The target was a polymerase beta nucleotidyltransferase domain-containing protein from Bacillota.

Target sequence, possibly a single domain: MIQQKHIIKCNLSDAIIRDMEAIAKRYPIRKIVLFGSRARGDNRINSDIDIAIYTFSDFDCNNEGGFVSEIEDINTLLKFDIVFMNDVNDSKLISNINRDGVVIYERL

Starting nanobody, numbered sequentially along its chain: EVQLVESGGGVVQPGGSLRLSCAASGFSIRYSKLYWYRQAAGIERELIASITPSGKIAYVDSVKGRFTISRDNSENTMYLQMNSLRAEDTGLYYCASYYYTNGGGPFVEYEYWGQGTLVTVSS

Computed backbone of the complex, before any changes:
């Protein structure tokens, strides 16, 4: 008997997810969405970690630098590709993230 | 101007050792995650080792136990000690760093690469 699993559809370790959540709680982060190959599940082992960052309106450039620095210090071989959604004009990228993205952190 | 310069490559027999250096200028490595990549002829560049600003280290499985990454922030230099070298380790070795600005404008990622240092493992 095979049961469908709906909870996790991404190839990203729980430890990295927990580290990102802990960092996000210290900043005006509304939501973090994993996108790209790891969100779809067709990534290579060495594929980058693509994350889209949604922020509250009080997020400033000092918060941006601090947040990125802490993400970069997460213990992984892999490179993060970080996109702040307020800076994105590419409607196709936005649509792909909305369609394929996996929410890994969201504040109420 | 920002530069990364690799050195220490050469010709070595199987089982030998080499120590690669990556000297940075124009920025401080203290706050940067640093990477070693390698590229064999006709193959995509492969990420093999990384070291975080706080000194957390990770390796690809094929080099674990043989290669050691390190950093010396006071010398603004990263190292790769390569032991027990094999023919399949032959290739061009690059260091890389990615830097994000936190200025008042749009978020910008800067990508810094060296020109590479050649490692040849041959009998």
């Amino acid at each position: 008997m095979i049961q469908q699993k709906h909870i996790i559809k991404c190839n990203l370790s729980d430890a990295i997810i927990r580290d990102m959540e802990a960092i996000a709680k210290r900043y005006p982060i509304r939501k973090i969405v994993l996108f790209g190959s790891r969100a779809r599940g067709d990534n290579r082992i060495n594929s980058d970690i693509d994350i889209a960052i949604y922020t509250f309106s009080d997020f400033d450039c000092n918060n941006e630098g601090g947040f990125v620095s802490e993400i970069e210090d997460i213990n992984t071989l892999l490179k993060f590709d970080i996109v702040f959604m307020n800076d994105v004009n590419d409607s196709k990228l936005i649509s792909n993230i909305n369609r394929d993205g996996v929410v890994i952190y969201e504040r109420l | 101007e920002v530069q990364l310069v690799e050195s220490g490559g050469g010709v070595v027999q199987p089982g030998g050792s080499l120590r690669l250096s990556c000297a940075a200028s124009g920025f401080s490595i203290r706050y940067s995650k640093l990477y070693w990549y390698r590229q064999a002829a006709g193959i995509e560049r492969e990420l093999i080792a990384s070291i975080t600003p706080s000194g957390k280290i990770a390796y690809v499985d094929s080099v674990k136990g043989r290669f050691t990454i390190s950093r010396d922030n006071s010398e603004n230099t990263m190292y790769l000690q390569m032991n027990s070298l094999r023919a399949e380790d032959t290739g061009l070795y690059y260091c890389a760093s990615y830097y994000y600005t936190n200025g008042g404008g749009p978020f910008v990622e800067y990508e810094y690469w060296g020109q590479g240092t050649l490692v040849t493992v041959s009998s």

All structures and effects on binding were computed predictions, and none was measured.

## Mutant 1: Y98P

Y98P, in the binder's CDR3, underperformed the starting design in silico. Tyr98 had rested against the target's Lys79, whereas the mutant could not be placed reliably on the target. Proline lacks the broad ring that suits a lysine's aliphatic stem, and it also restricts the backbone, so either change may have contributed.

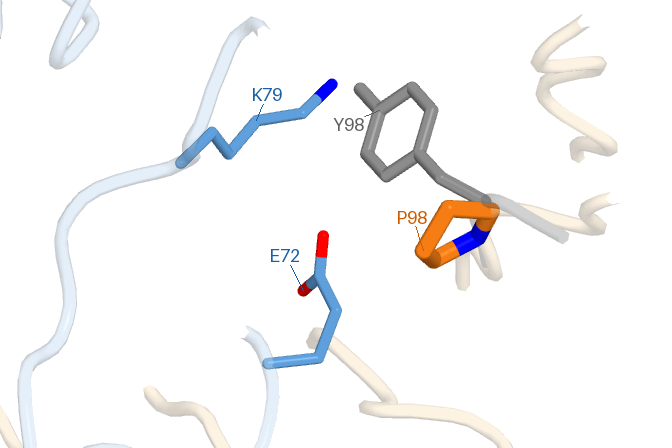
Y98P with the old side chain in gray, the new one in orange and target residues Glu72 and Lys79 in blue. These views use one predicted model apiece and draw its polar contacts as dashes; the text follows the consensus of the predictions, so the two can differ.

## Mutant 2: K56S

The predicted effect of K56S, in CDR2, was negative. Lys56 had formed a salt bridge with the target's Asp73, hydrogen-bonded to its backbone and leaned against target Asn75. The mutant's binding geometry was uncertain, but a short, neutral serine could supply neither the charge nor the reach of lysine.

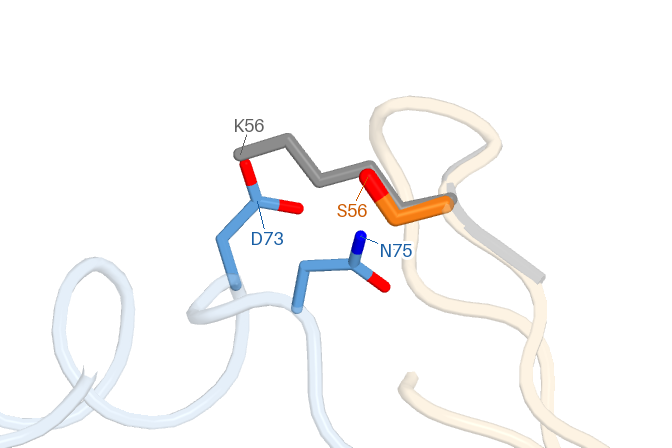
K56S, overlaid on the earlier design's pose, with target Asp73 and Asn75.

## Mutant 3: T52N

With T52N in CDR2, the binder underperformed the start in silico. Threonine had both hydrogen-bonded to the target's Asp73 and nestled against it. Asparagine can also donate hydrogen bonds, so the loss may have reflected its different length and shape, although the model was too uncertain to show this.

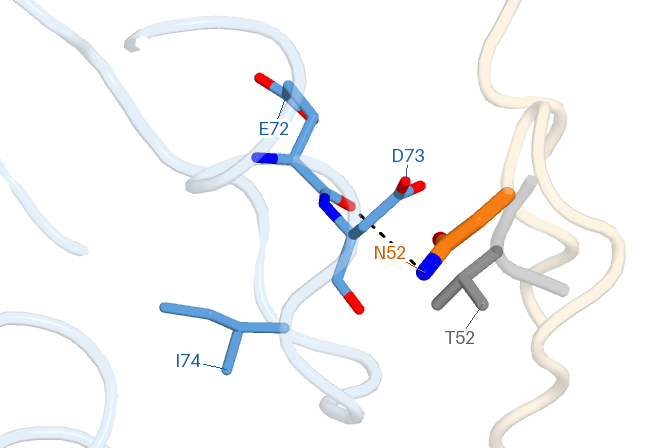
T52N beside target residues Glu72, Asp73 and Ile74.

## Mutant 4: F107W

F107W enlarged an aromatic residue in CDR3, and its predicted effect was negative. Phe107 had lain against the target's helical Glu64 and Val68 and against Phe84 on a strand. No dependable arrangement emerged for the mutant; the bulkier indole perhaps fitted poorly where helix and strand met.

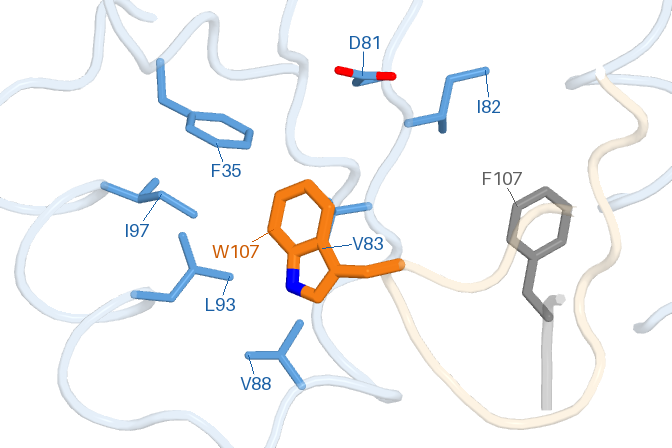
F107W, superposed on the earlier design's pose, with target Phe35, Asp81, Ile82, Val83, Val88, Leu93 and Ile97.

## Mutant 5: Y98R

The CDR3 mutant Y98R underperformed the start in silico. Its contacts could not be assigned with confidence, but it put a positive charge where tyrosine had touched the target's positive Lys79. Arginine and proline both removed the ring, suggesting that a neutral aromatic surface was useful here.

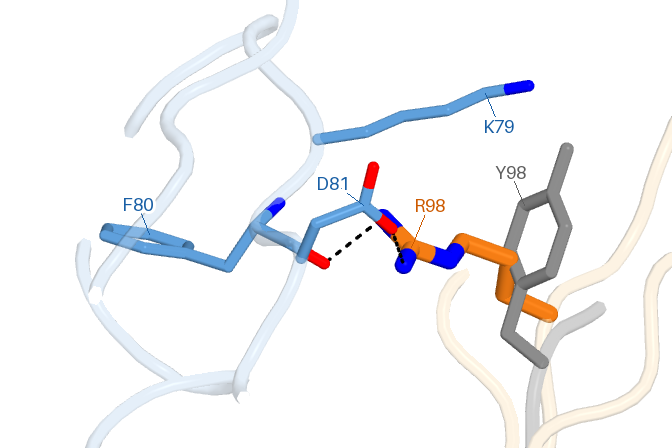
Y98R shown with Lys79, Phe80 and Asp81 of the target.

## Mutant 6: S50T

Adding a methyl group in CDR2 through S50T had a negative predicted effect. Ser50 had hydrogen-bonded to the backbone of target Thr76 and sat against Leu77 in the same loop. Threonine kept a hydroxyl, so crowding by its branched side chain was a plausible cause, though no reliable model of the complex supported it.

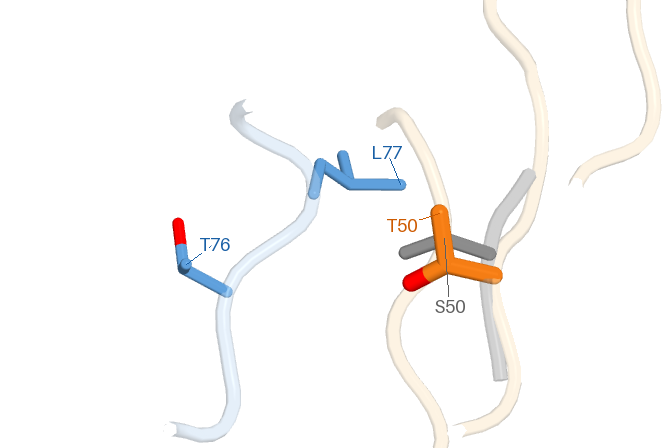
S50T next to target Thr76 and Leu77.

## Mutant 7: E109V

E109V, in CDR3, underperformed in silico, leaving the start as the best design so far. Glu109 had formed a salt bridge with target Lys79 while lying near the like-charged target Asp81. Valine could make neither interaction, and its own placement was unresolved. The attraction had probably been worth more than the repulsion cost.

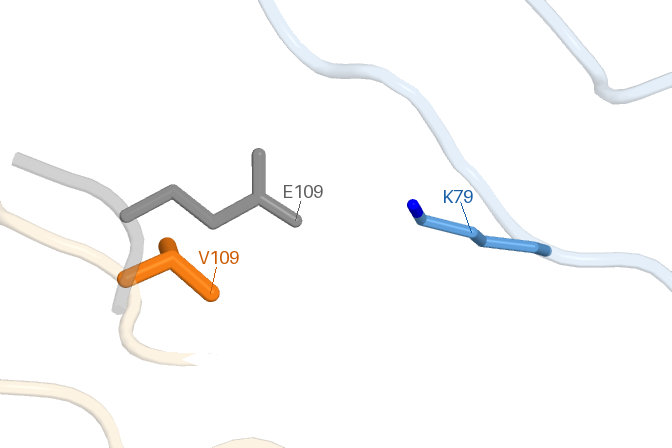
E109V with the target's Lys79.

## Mutant 8: N102R

N102R, in CDR3, outperformed the start in silico and was carried forward. Asn102 had only grazed the target's Cys61 and Gly65, whereas arginine reached target Glu64 and Asp87 and formed salt bridges. A long cationic side chain suited this acidic patch, although the comparison could not separate the benefit of adding arginine from that of removing asparagine.

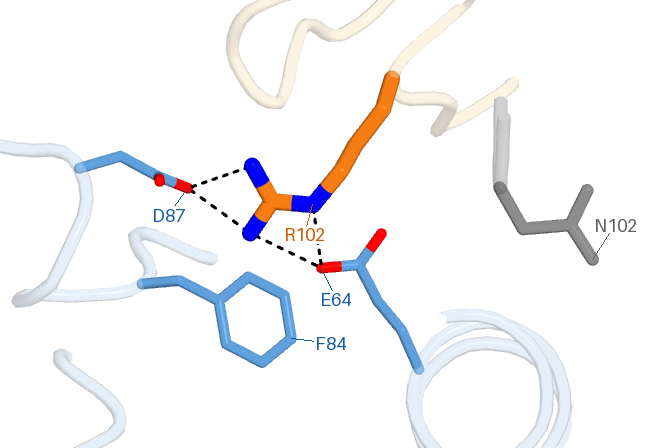
N102R, with the earlier binder overlaid on the mutant's pose, near target Glu64, Phe84 and Asp87.

## Mutant 9: I57S

The predicted effect of adding I57S in CDR2 was strongly positive, and I57S/N102R became the best design so far. Isoleucine and serine alike made only glancing contact with target Asn75, so direct contacts did not explain the gain.

Elsewhere, binder Ser50 gained a hydrogen bond to the backbone of target Leu77, and binder Tyr35 regained a contact with target Lys79 seen in the starting design. Binder Tyr100 lost its contact with target Glu72. The smaller, polar residue may have let CDR2 settle differently against the target loop.

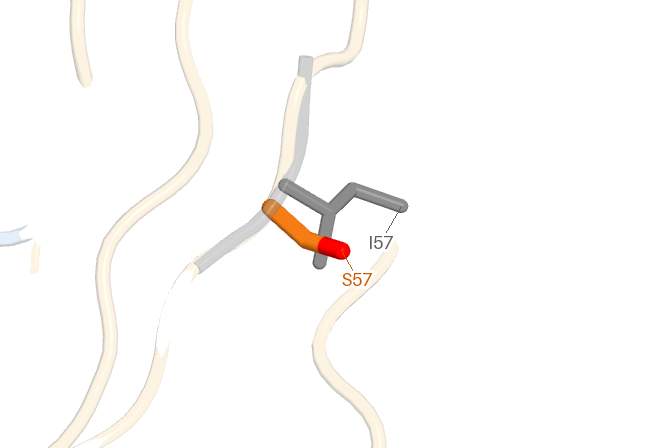
I57S, with no target residue near enough to be drawn.

## Mutant 10: R102G

R102G, in CDR3, was about neutral in silico relative to I57S/N102R, and arginine was retained. Arg102 had lain along target Glu64 and formed salt bridges with it and Asp87, while glycine merely brushed Glu64. The bridges therefore seemed dispensable in this background. The earlier gain may have come partly from removing asparagine, or glycine's flexibility may have offset the lost charge.

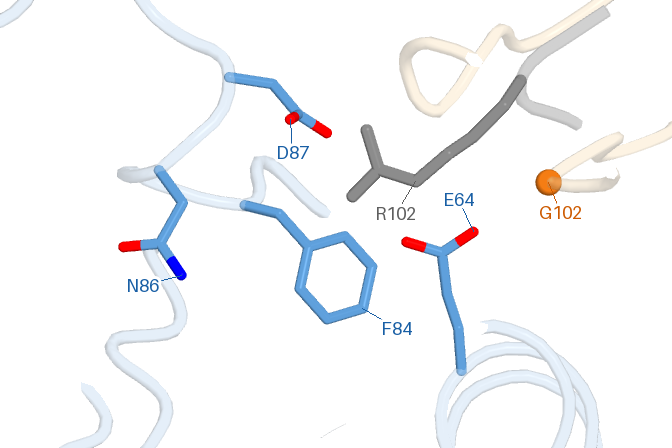
R102G with target residues Glu64, Phe84, Asn86 and Asp87.

## Mutant 11: A58Y

In silico, the CDR2 mutant A58Y underperformed the best design so far by a wide margin. The methyl group of Ala58 had fitted against target Leu77, which binder Leu47 and Ser50 also contacted. Tyrosine was probably too large for this shared space, although the mutant's position on the target remained uncertain.

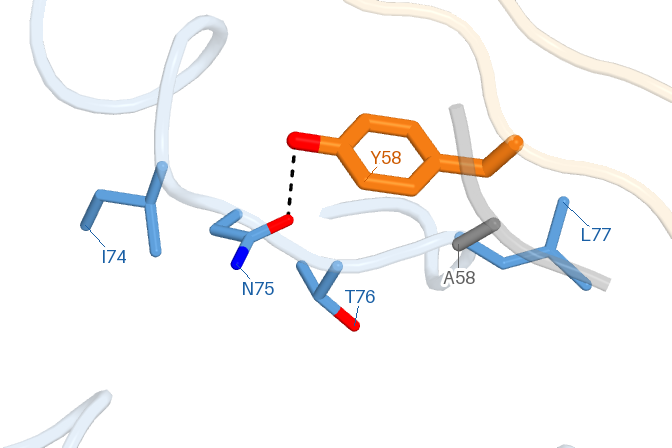
A58Y alongside target Ile74, Asn75, Thr76 and Leu77.

## Mutant 12: S50E

S50E introduced an acid into CDR2, with a strongly negative predicted effect. Ser50 had been hydrogen-bonding to the backbone of target Thr76 and Leu77 while tucked against the leucine. The mutant gave no trustworthy geometry, but glutamate is longer and normally cannot donate a side-chain hydrogen bond. Together with S50T, this suggested room for little more than serine.

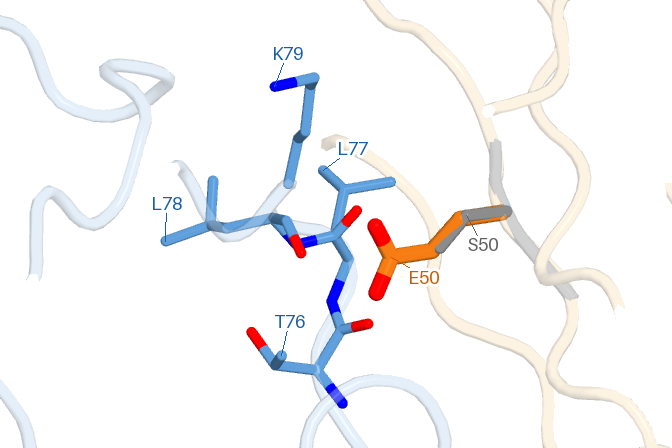
S50E, placed on the earlier design's pose, with target Thr76, Leu77, Leu78 and Lys79.

## Mutant 13: T52I

T52I, in CDR2, greatly underperformed I57S/N102R in silico. Isoleucine kept threonine's branching but lacked the hydroxyl that had bonded to target Asp73, and its new contacts could not be established. Since polar asparagine had also fared worse, this position seemed to need both compact size and a well-placed hydrogen-bond donor.

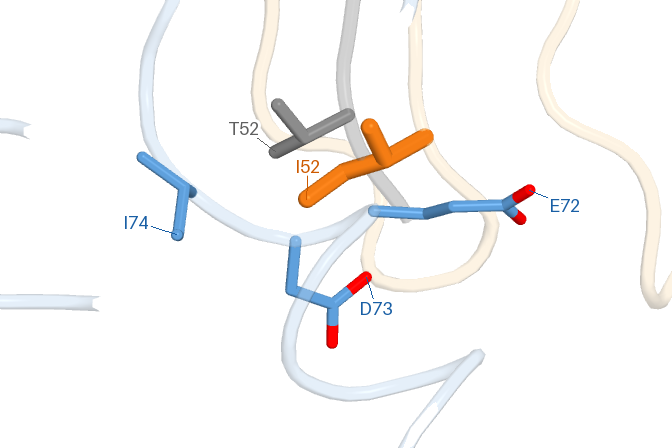
T52I near Glu72, Asp73 and Ile74 of the target.

## Mutant 14: P53A

P53A, in CDR2, outperformed I57S/N102R in silico and was kept. Proline had pressed against target Asp73, which alanine scarcely reached, while binder Tyr100 recovered its contact with target Glu72. Because the local contact shrank, the benefit was probably indirect: removing the proline ring may have let the loop relax and the binder sit better.

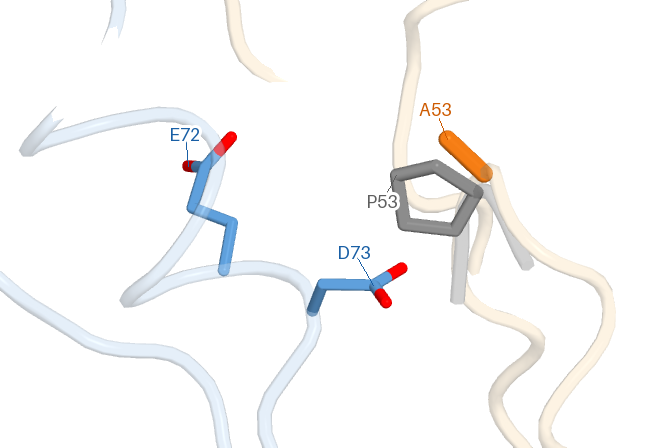
P53A with target Glu72 and Asp73.

## Mutant 15: F107N

The CDR3 mutation F107N left predicted performance about level with P53A/I57S/N102R and was not adopted. Phenylalanine had covered target Glu64, Val68, Ile82 and Phe84. Asparagine instead touched target Val83 and hydrogen-bonded to the backbone of Phe84, a residue that binder Arg102 now also contacted. These interactions may have compensated for the lost hydrophobic surface. Read alongside F107W, the result suggested that a smaller polar residue was easier to accommodate than a larger ring.

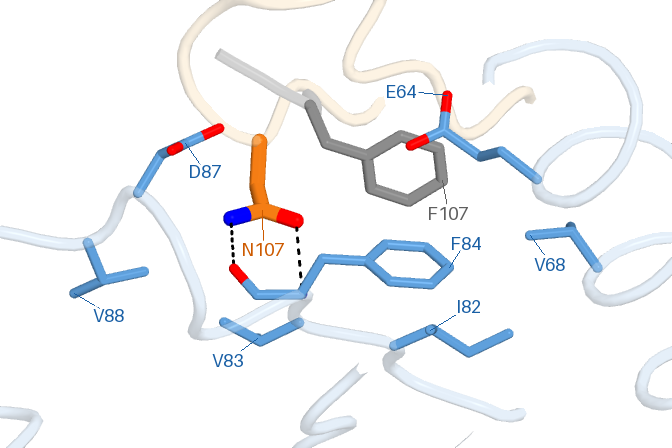
F107N among target residues Glu64, Val68, Ile82, Val83, Phe84, Asp87 and Val88.

## Mutant 16: K56D

For K56D, a charge reversal in CDR2, the predicted effect was strongly negative. Aspartate still touched target Asn75 but lost lysine's salt bridge and backbone hydrogen bond to target Asp73.

The changes spread across the interface. Binder Lys33 exchanged a hydrogen bond to the backbone of target Leu78 for one to that of Ile74. Binder Thr52 gained contact with target Asn75, and the backbone of binder Ala53 bonded to target Asp73. Meanwhile, binder Tyr35 parted from target Lys79, and binder Glu44 lost its salt bridge to target Arg44. As with K56S, losing the positive charge was a likely cause, here perhaps compounded by repulsion from Asp73.

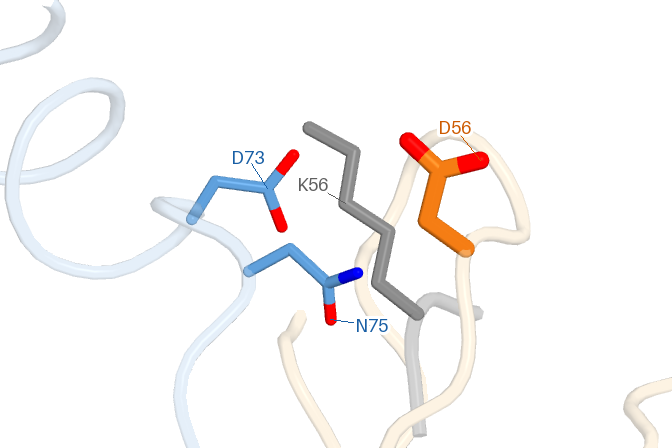
K56D beside the target's Asp73 and Asn75.

## The best design overall

P53A/I57S/N102R ranked highest and far outperformed the start in silico, with a confidently modelled interface.

Its sequence: EVQLVESGGGVVQPGGSLRLSCAASGFSIRYSKLYWYRQAAGIERELIASITASGKSAYVDSVKGRFTISRDNSENTMYLQMNSLRAEDTGLYYCASYYYTRGGGPFVEYEYWGQGTLVTVSS

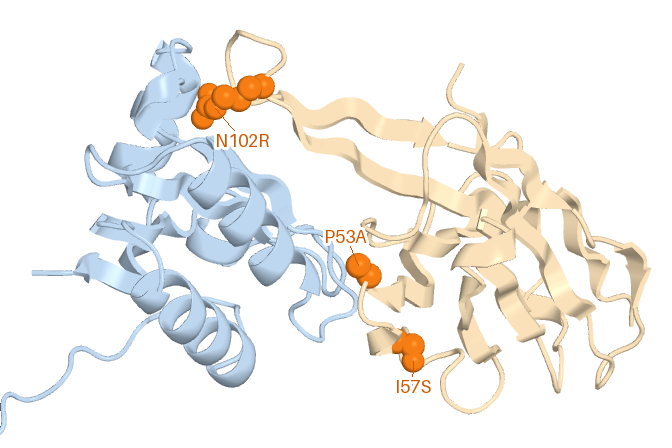
The whole final complex, with the target in pale blue, the binder in pale orange and side chains differing from the start as orange spheres.

## What the predictions favored

The predictions favored a close fit between CDR2 and the target stretch from Asp73 to Leu77. Around target Asp73, this meant a compact hydroxyl at binder Thr52 and a long, positive side chain at Lys56. Against target Thr76 and Leu77, it meant the binder's small Ser50 and Ala58. Alanine at binder position 53 and serine at 57 were preferred despite making little contact, possibly through their influence on loop shape.

In CDR3, the aromatic Tyr98 and acidic Glu109 were the favored partners for target Lys79. Other binder positions were more permissive: arginine and glycine performed similarly at 102, as did phenylalanine and asparagine at 107. Binder Lys33, Tyr35, Glu44, Leu47, Ser54 and Tyr100 also made modelled contacts, but their importance was not tested by mutation.

The predictions argued against added bulk at binder positions 50, 52, 58 and 107, against losing the ring at 98 or the acid at 109, and against removing or reversing the positive charge at 56.